Reading a nanobody interface on a DUF4143 domain, one substitution at a time

The most distinctive residue of this site is a tryptophan, W99 of the target: a broad, flat aromatic side chain on a helix, with L102 and L103 close by on the same helix. The target is a DUF4143 domain-containing protein from Bacteroidales, and the binder is a nanobody. Numbering simply runs along each chain as shown.

Target sequence: MLLENLVAIQLFRIYGHDFDNGRVFFYHDGYEVDFYIPDDELAIQVSCSLRDEETRKRETEALQKLPHRLSCRRRLILTYDEEETISDKHGTIEVLPVWKWLLEVTQ

Starting nanobody sequence: EVQLVESGGGQVETGGSLRLSCQASGSISDFILVAWFRQRPGKEREFVATIIIFNGPTTYGSSVKGRFTISRDNAKSTVYLQMNSLKPEDTAVYYCYALSLEEDSWGQGTQVTVSS

This is the structural model for those sequences.
């Protein structure tokens, strides 16, 4: 199972089973953010690993650009096993293992 | 609907060992993860350990790391929590939790009591 699919399924469980409500979005305009949830001002990137520097740069920079277009209260990168806090001028980006996020959102 | 049944709780002296079992009514290979939580007297439920079923690592709460081991037996549809070097502060009701793509489930809990 692709990690992105797992995350998408859980977001639909939390925010709704029906896309008619417009609760979970892809952002795609020059850069990509995998999920944006307007109700919680939550942006999520999904990446198996950030150990590759090109991948790290792409995923992080997208979350640094997004606050110029959309309100962001929380910005996440979900990974297989990496955990980190990245500070920037908009606050923090949290890097979490997907298992930790899954337990957080199901409680 | 998946049902989870914990067993293996009981009373043990400080320094002793117990093995908890969580048996699922269906195959555990369909789960995303299985976790153990516990609720100590007068405290909120807290994370103990998890195993990512799909090829995943195991992870432990800081208070149990090095003493507890989570494992699985797919053929028996069972997840285990081996608890060694038990302390009085490990006294709690232990709950099995399973997450699948469609739903989550809790077991009924099993009491562990560690005497001085």
């Amino acid at each position: 199972m692709l990690l992105e699919n797992l995350v998408a399924i859980q977001l639909f469980r939390i925010y709704g089973h029906d896309f008619d409500n417009g609760r979970v979005f892809f952002y795609h305009d020059g850069y990509e953010v995998d999920f944006y949830i307007p109700d919680d001002e939550l942006a999520i990137q999904v990446s198996c690993s950030l150990r590759d520097e090109e991948t790290r740069k792409r995923e992080t920079e997208a979350l640094q650009k997004l606050p110029h277009r959309l309100s962001c209260r929380r910005r996440l990168i979900l990974t297989y096993d990496e955990e980190e806090t990245i500070s920037d001028k908009h606050g923090t980006i949290e890097v979490l293992p997907v298992w930790k996020w899954l337990l957080e959102v199901t409680q | 609907e998946v049902q989870l049944v914990e067993s293996g709780g009981g009373q043990v002296e400080t320094g002793g060992s117990l093995r908890l079992s969580c048996q699922a009514s269906g195959s555990i290979s369909d789960f995303i993860l299985v976790a153990w939580f516990r609720q100590r007297p007068g405290k909120e439920r807290e994370f103990v350990a998890t195993i990512i079923i799909f090829n995943g690592p195991t992870t432990y709460g800081s208070s149990v790391k090095g003493r507890f081991t989570i494992s699985r037996d797919n053929a028996k549809s069972t997840v285990y929590l081996q608890m060694n070097s038990l302390k009085p502060e490990d006294t709690a009701v232990y709950y099995c939790y399973a997450l699948s793509l469609e739903e989550d489930s809790w077991g009924q809990g099993t009491q562990v009591t560690v005497s001085s």

In the starting model, the nanobody's L33, F47, T50, I52 and T59 all rested against the target's W99. Its third CDR loop lay beside a second helix: L101 covered the target's M1 and I9, while D104 formed a salt bridge with the target's R13. Y97 touched the target's L103 and hydrogen-bonded to its T106, and L99 sat against L102 and T106. The surface is therefore mostly greasy, with a positive charge and some polar groups at one side. Structures and effects alike are computed, not measured: each effect reported here rests on how a structure prediction model scored the interface. Each candidate was compared with the baseline, the best design up to that point.

The first candidate combined I32L in CDR1 with L99R in CDR3. It was predicted to diminish binding, so the baseline stayed as it was. Before the change, the nanobody's I32 touched the target's L6, and L99 covered the target's L102 and T106. The variant's placement was too uncertain to read new contacts. One possible reason is that arginine brought a positive charge to a place where a greasy side chain had been, but the pair cannot be separated.

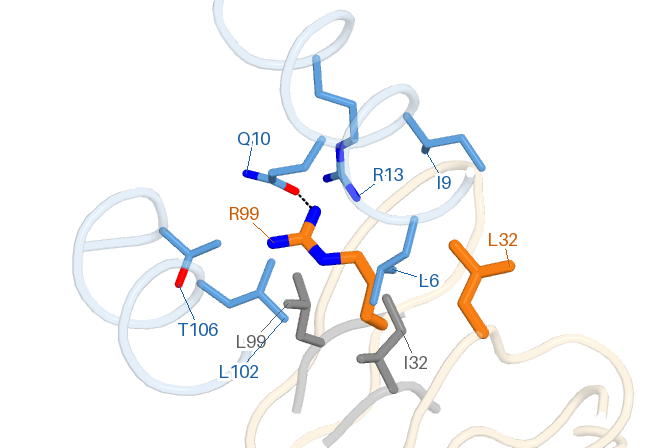
Close-up of I32L and L99R, with the old side chains in gray, the new ones in orange and target residues including L6, Q10, L102 and T106 in blue. These views use one predicted model apiece and draw its polar contacts as dashes; a bond that most other predictions lack is treated as absent in the text.

The next candidate paired F54A in CDR2 with D104E in CDR3. It ranked lower than the baseline in silico and was set aside. F54 had made only slight contact with the target's M1, whereas D104 held the salt bridge to the target's R13. Glutamate keeps the negative charge but is longer, and alanine removes an aromatic ring. Either change might have mattered; with no dependable pose for the variant, the contacts do not say which.

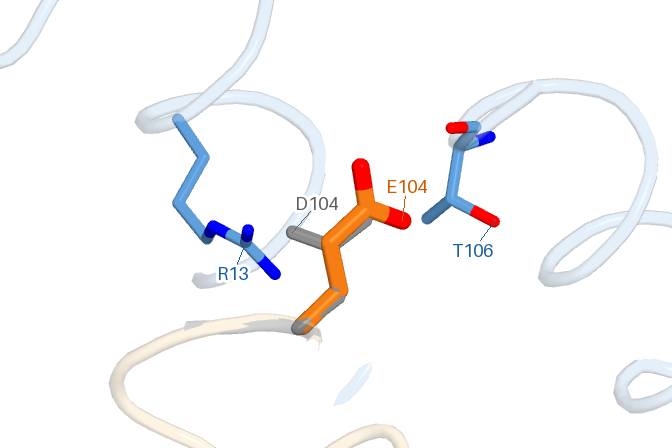
Close-up of D104E, laid onto the earlier design's pose, with the target's R13 and T106.

L99R returned in the next candidate, this time with P57V in CDR2. Computed binding went up, and the pair became the new baseline. The nanobody's R99 now hydrogen-bonded to the target's Q10 and T106 while still lying against L102, despite sitting near the like charge of the target's R13. V57, like P57 before it, had no steady contact. The gain may reflect arginine's ability to offer both a long chain and a polar end, though this does not explain why L99R fared worse alongside I32L.

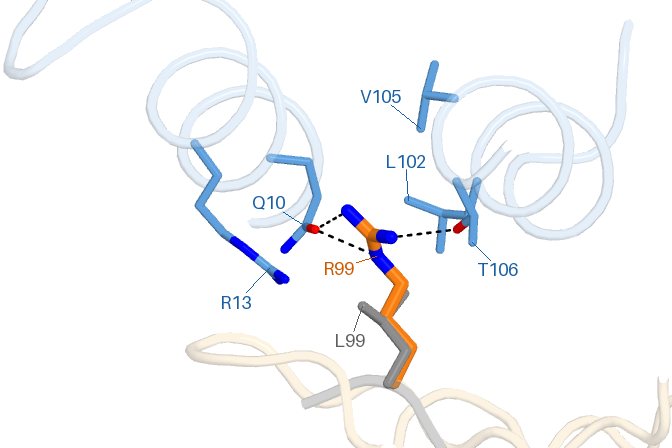
Close-up of L99R, with the target's Q10, R13, L102, V105 and T106.

Y97N and R99P, both in CDR3, were then tried together. The predicted effect was negative, and the baseline was kept. Y97 had been resting on the target's L103 and T106 and hydrogen-bonding to T106; R99 had its own hydrogen bonds to the target's Q10 and T106. Asparagine is smaller and lacks the ring, while proline cannot supply arginine's polar end. Those losses probably contributed, in unknown proportion.

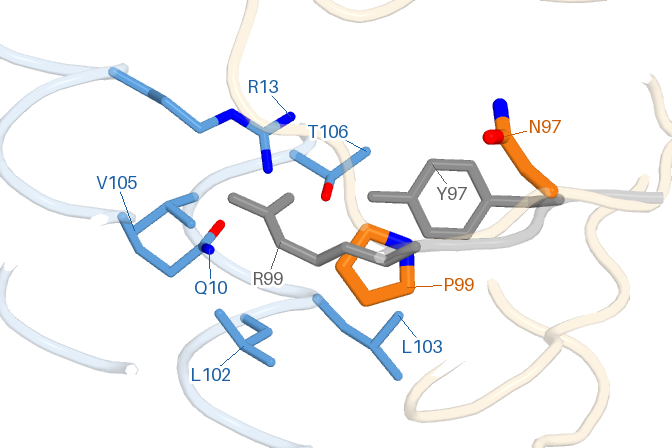
Close-up of Y97N and R99P, laid onto the earlier design's pose, with target residues including Q10, L103 and T106.

A cleaner test of the same position was Y97F on its own. It underperformed the baseline by a wide margin in silico and was not carried forward. Phenylalanine keeps the aromatic ring and drops only the hydroxyl group, so the likely cost is the hydrogen bond between the nanobody's Y97 and the target's T106. No new contacts could be read with confidence.

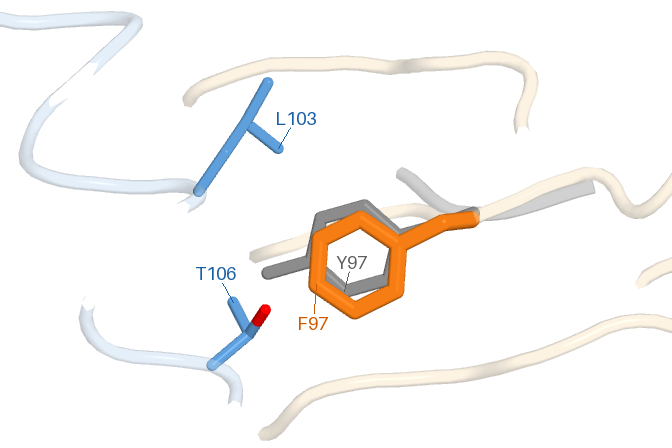
Close-up of Y97F, with the target's L103 and T106.

Y97I was next, together with E102G in the same loop. This candidate was predicted to diminish binding strongly, and the baseline stood. Isoleucine is greasy but has neither the ring nor the hydroxyl that Y97 used against the target's L103 and T106. E102 had only grazed the target's R13, so its removal looks like the smaller loss, though the pair does not prove it.

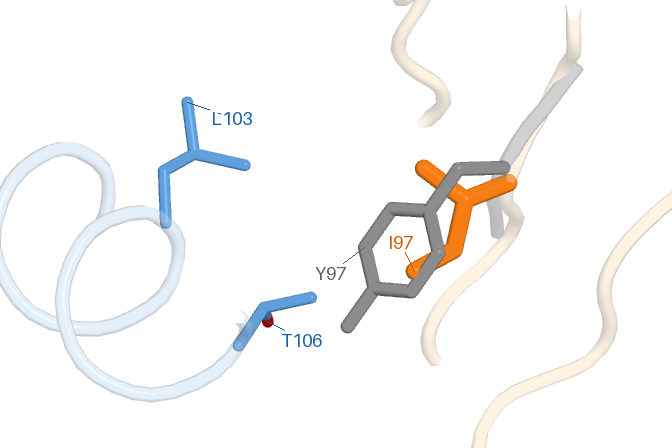
Close-up of Y97I, laid onto the earlier design's pose, with the target's L103 and T106.

Attention moved to R99Y combined with S100H. Computed binding went down sharply, leaving the baseline unchanged. R99 had been hydrogen-bonded to the target's Q10 and T106, and the backbone of S100 had hydrogen-bonded to the target's R13. Tyrosine replaces a long, flexible, charged chain with a rigid ring, which may suit this spot less well. The share due to histidine is unknown.

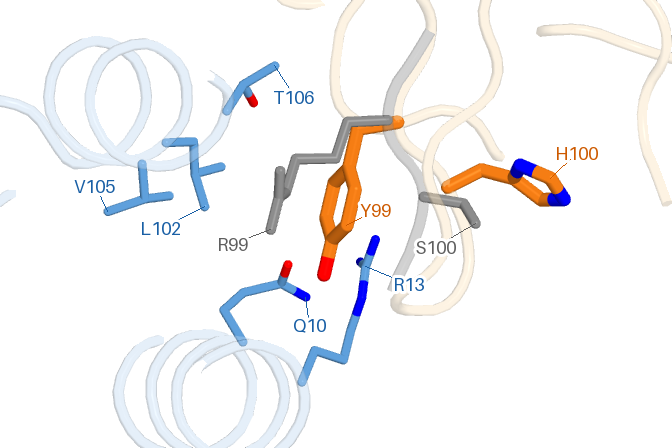
Close-up of R99Y and S100H, laid onto the earlier design's pose, with target residues including Q10, R13, L102 and T106.

Y97K was tested alone. It ranked far lower than the baseline and was dropped. Lysine is long and can form hydrogen bonds, but it gives up the aromatic ring that had covered the target's L103 and places a positive charge there instead. That exchange is a plausible reason for the drop.

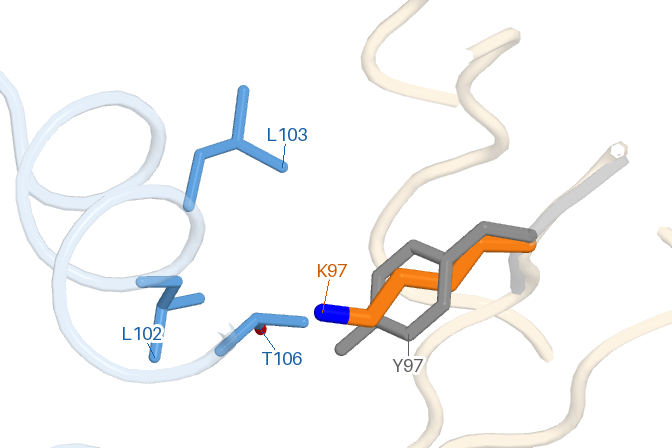
Close-up of Y97K, laid onto the earlier design's pose, with the target's L102, L103 and T106.

The following candidate joined I52R in CDR2 to Y97W in CDR3. Its predicted effect was strongly negative, so neither substitution was kept. I52 had been resting on the target's W99, where arginine would bring charge to a greasy contact. Tryptophan at 97 is aromatic but larger than tyrosine and has no hydroxyl. Both changes are reasonable suspects, and the test does not divide the blame.

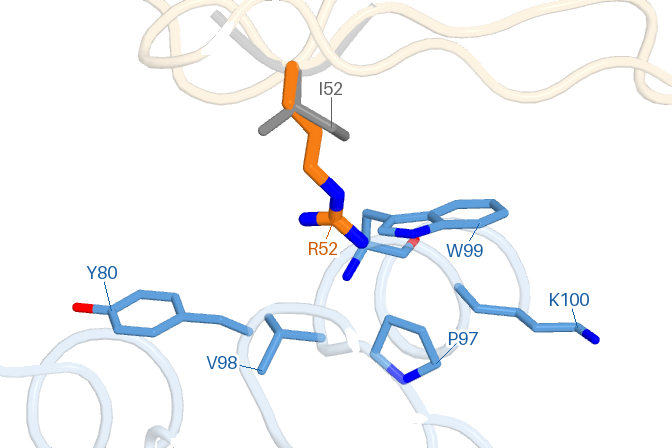
Close-up of I52R, laid onto the earlier design's pose, with target residues including Y80, V98 and W99.

E102L and D104R altered the charge of the CDR3 loop. The candidate greatly underperformed the baseline in silico, which therefore remained in place. D104 had formed the salt bridge with the target's R13, and E102 lay near that same arginine. An arginine at 104 would set positive against positive, so repulsion is a likely part of the answer, with the loss of E102 as a possible addition.

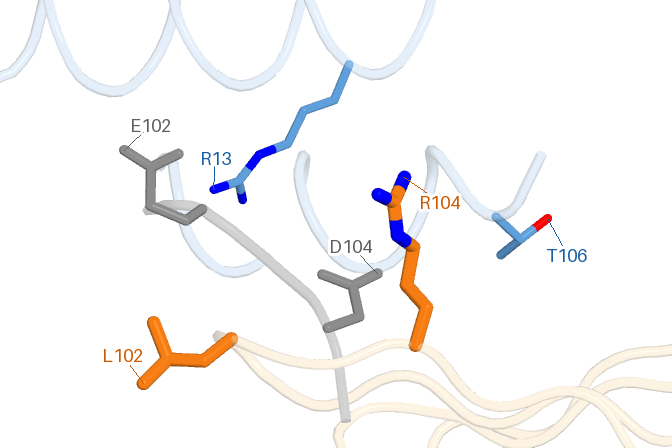
Close-up of E102L and D104R, with the target's R13 and T106.

L33Y and A35L came together in CDR1. Computed binding fell by a large amount, and the baseline was retained. L33 had been nestled against the target's W99, L102 and L103, while A35 made only light contact with L103. Both replacements are bulkier, so crowding is a fair guess, but the modelled pose was too uncertain to confirm it.

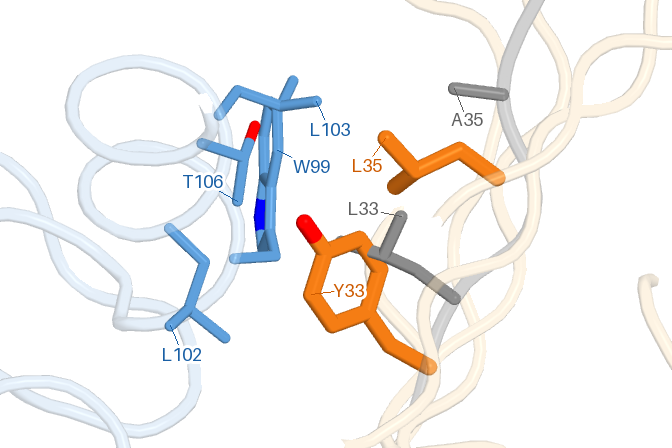
Close-up of L33Y and A35L, with the target's W99, L102, L103 and T106.

I52F in CDR2 was then paired with D104E, seen earlier beside F54A. This time the candidate was predicted to boost binding, and it became the new baseline. The whole pose shifted. F52 left the target's W99 for its Y80 and V98, and E104 lay against T106 where D104 had bridged to R13. F54 gained contact with the target's M1, V57 with Y80 and F37 with W99, while L33 and F47 lost L103 and T50 lost W99. The larger aromatic surface of F52 may have helped, but the pair shares the credit.

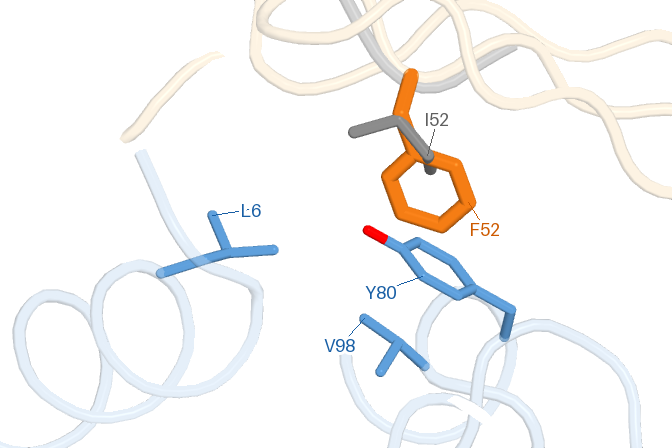
Close-up of I52F, with the old binder laid onto the new pose, and the target's L6, Y80 and V98.

L101R was a single substitution in CDR3. It ranked far lower than the baseline and was rejected. L101 had covered the target's I9 with its side chain, while its backbone hydrogen-bonded to the target's R13. Arginine puts a positive charge against a greasy residue and close to another positive one, a likely source of the loss.

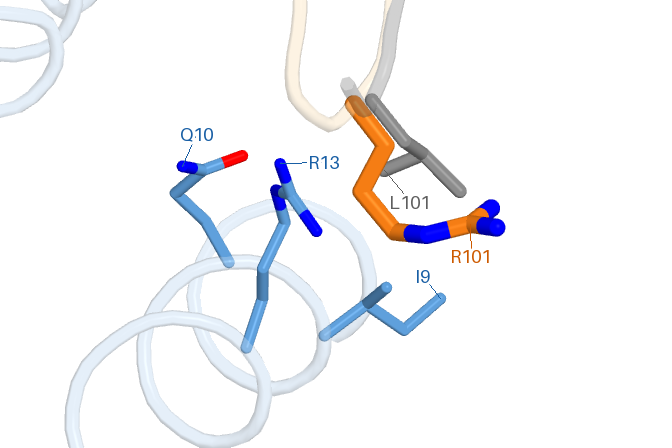
Close-up of L101R, laid onto the earlier design's pose, with the target's I9, Q10 and R13.

I32L reappeared, now with N55D in CDR2. The pair outperformed the baseline in silico and replaced it. The altered residues kept their old partners: L32 still touched the target's L6, and D55 still hydrogen-bonded to Y80. New contacts arose nearby, from L33 to the target's L102, F52 to L3 and F54 to L2. These may account for the gain, but the contacts do not show which substitution brought them about.

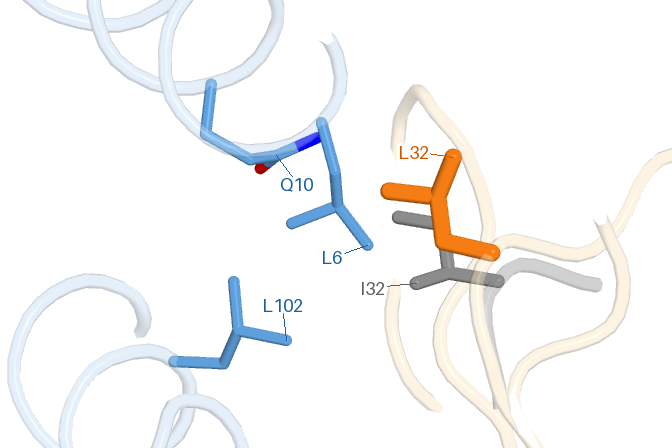
Close-up of I32L, with the target's L6, Q10 and L102.

F54W and D55K changed two neighbors in CDR2. The predicted effect was negative and large, so the baseline held. By now F54 was in contact with the target's M1, L2, L3 and L6, and D55 had its hydrogen bond to Y80. Tryptophan is bulkier than phenylalanine, and lysine reverses the charge of aspartate. Either could have disturbed this patch; the test cannot separate them.

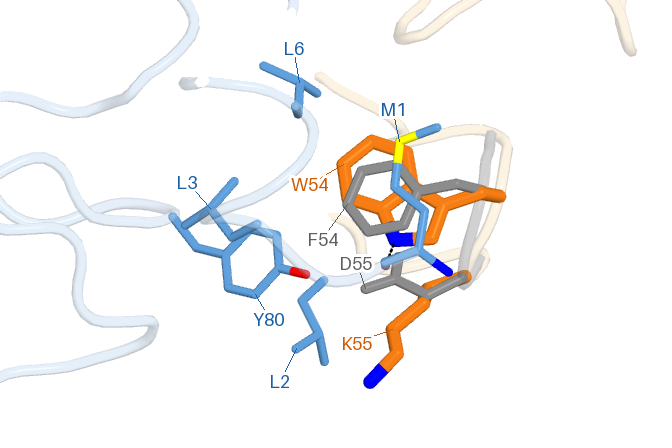
Close-up of F54W and D55K, with the target's M1, L2, L3, L6 and Y80.

L101V, again a single substitution, revisited the middle of CDR3. It was predicted to boost binding and became the baseline. V101 stayed against the target's I9, and its backbone now hydrogen-bonded to both Q10 and R13, where L101 had reached only R13. Valine is still greasy but smaller, which may let the loop sit slightly better.

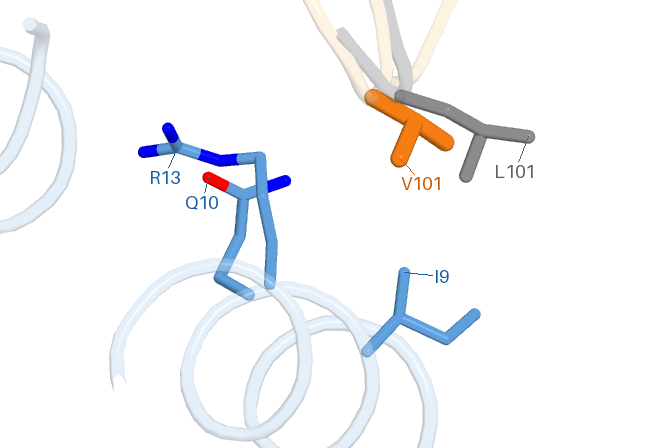
Close-up of L101V, with the target's I9, Q10 and R13.

That last baseline is the best design overall. It carries I32L, I52F, N55D, P57V, L99R, L101V and D104E, and it ranks far higher than the starting nanobody in silico, although its modelled interface is only moderately confident.

Final nanobody sequence: EVQLVESGGGQVETGGSLRLSCQASGSISDFLLVAWFRQRPGKEREFVATIFIFDGVTTYGSSVKGRFTISRDNAKSTVYLQMNSLKPEDTAVYYCYARSVEEESWGQGTQVTVSS

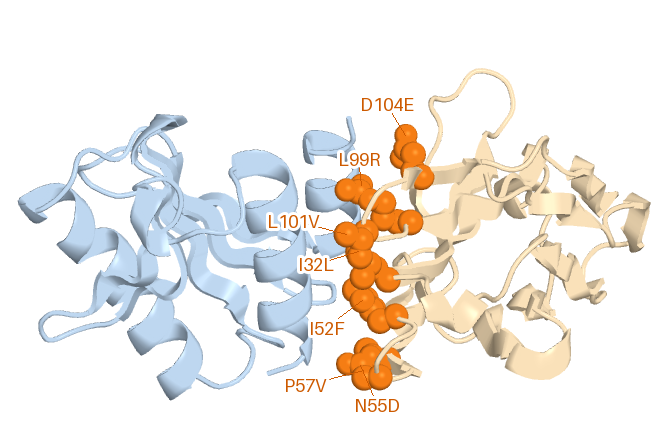
The whole final complex, with the target in pale blue, the binder in pale orange and the side chains that differ from the start as orange spheres.

What does this target want from a binder? The predictions favor greasy side chains over its helices: F52 and F54 over the target's L3 and L6, L33 and F47 against W99, and a modest nonpolar residue such as valine at 101 beside I9. Arginine at 101 was strongly disfavored on its own. At 97 the predictions favor tyrosine, with ring and hydroxyl together; all five replacements lost ground, and Y97F and Y97K did so alone. At 99, arginine suits the polar groups of the target's Q10 and T106, though it failed in one pairing and succeeded in another. An acidic residue at 104 looks preferable to a positive one near R13, while the choice between aspartate and glutamate depended on what came with it. Leucine at 32 and aspartate at 55 are supported only as a pair, and valine at 57 only alongside R99. The things to avoid, as far as these predictions go, are positive charge at 97 or 101 and, less certainly because the changes came in pairs, positive charge at 52, 55 or 104, extra bulk at 33, 35 or 54, and the loss of the ring at 54.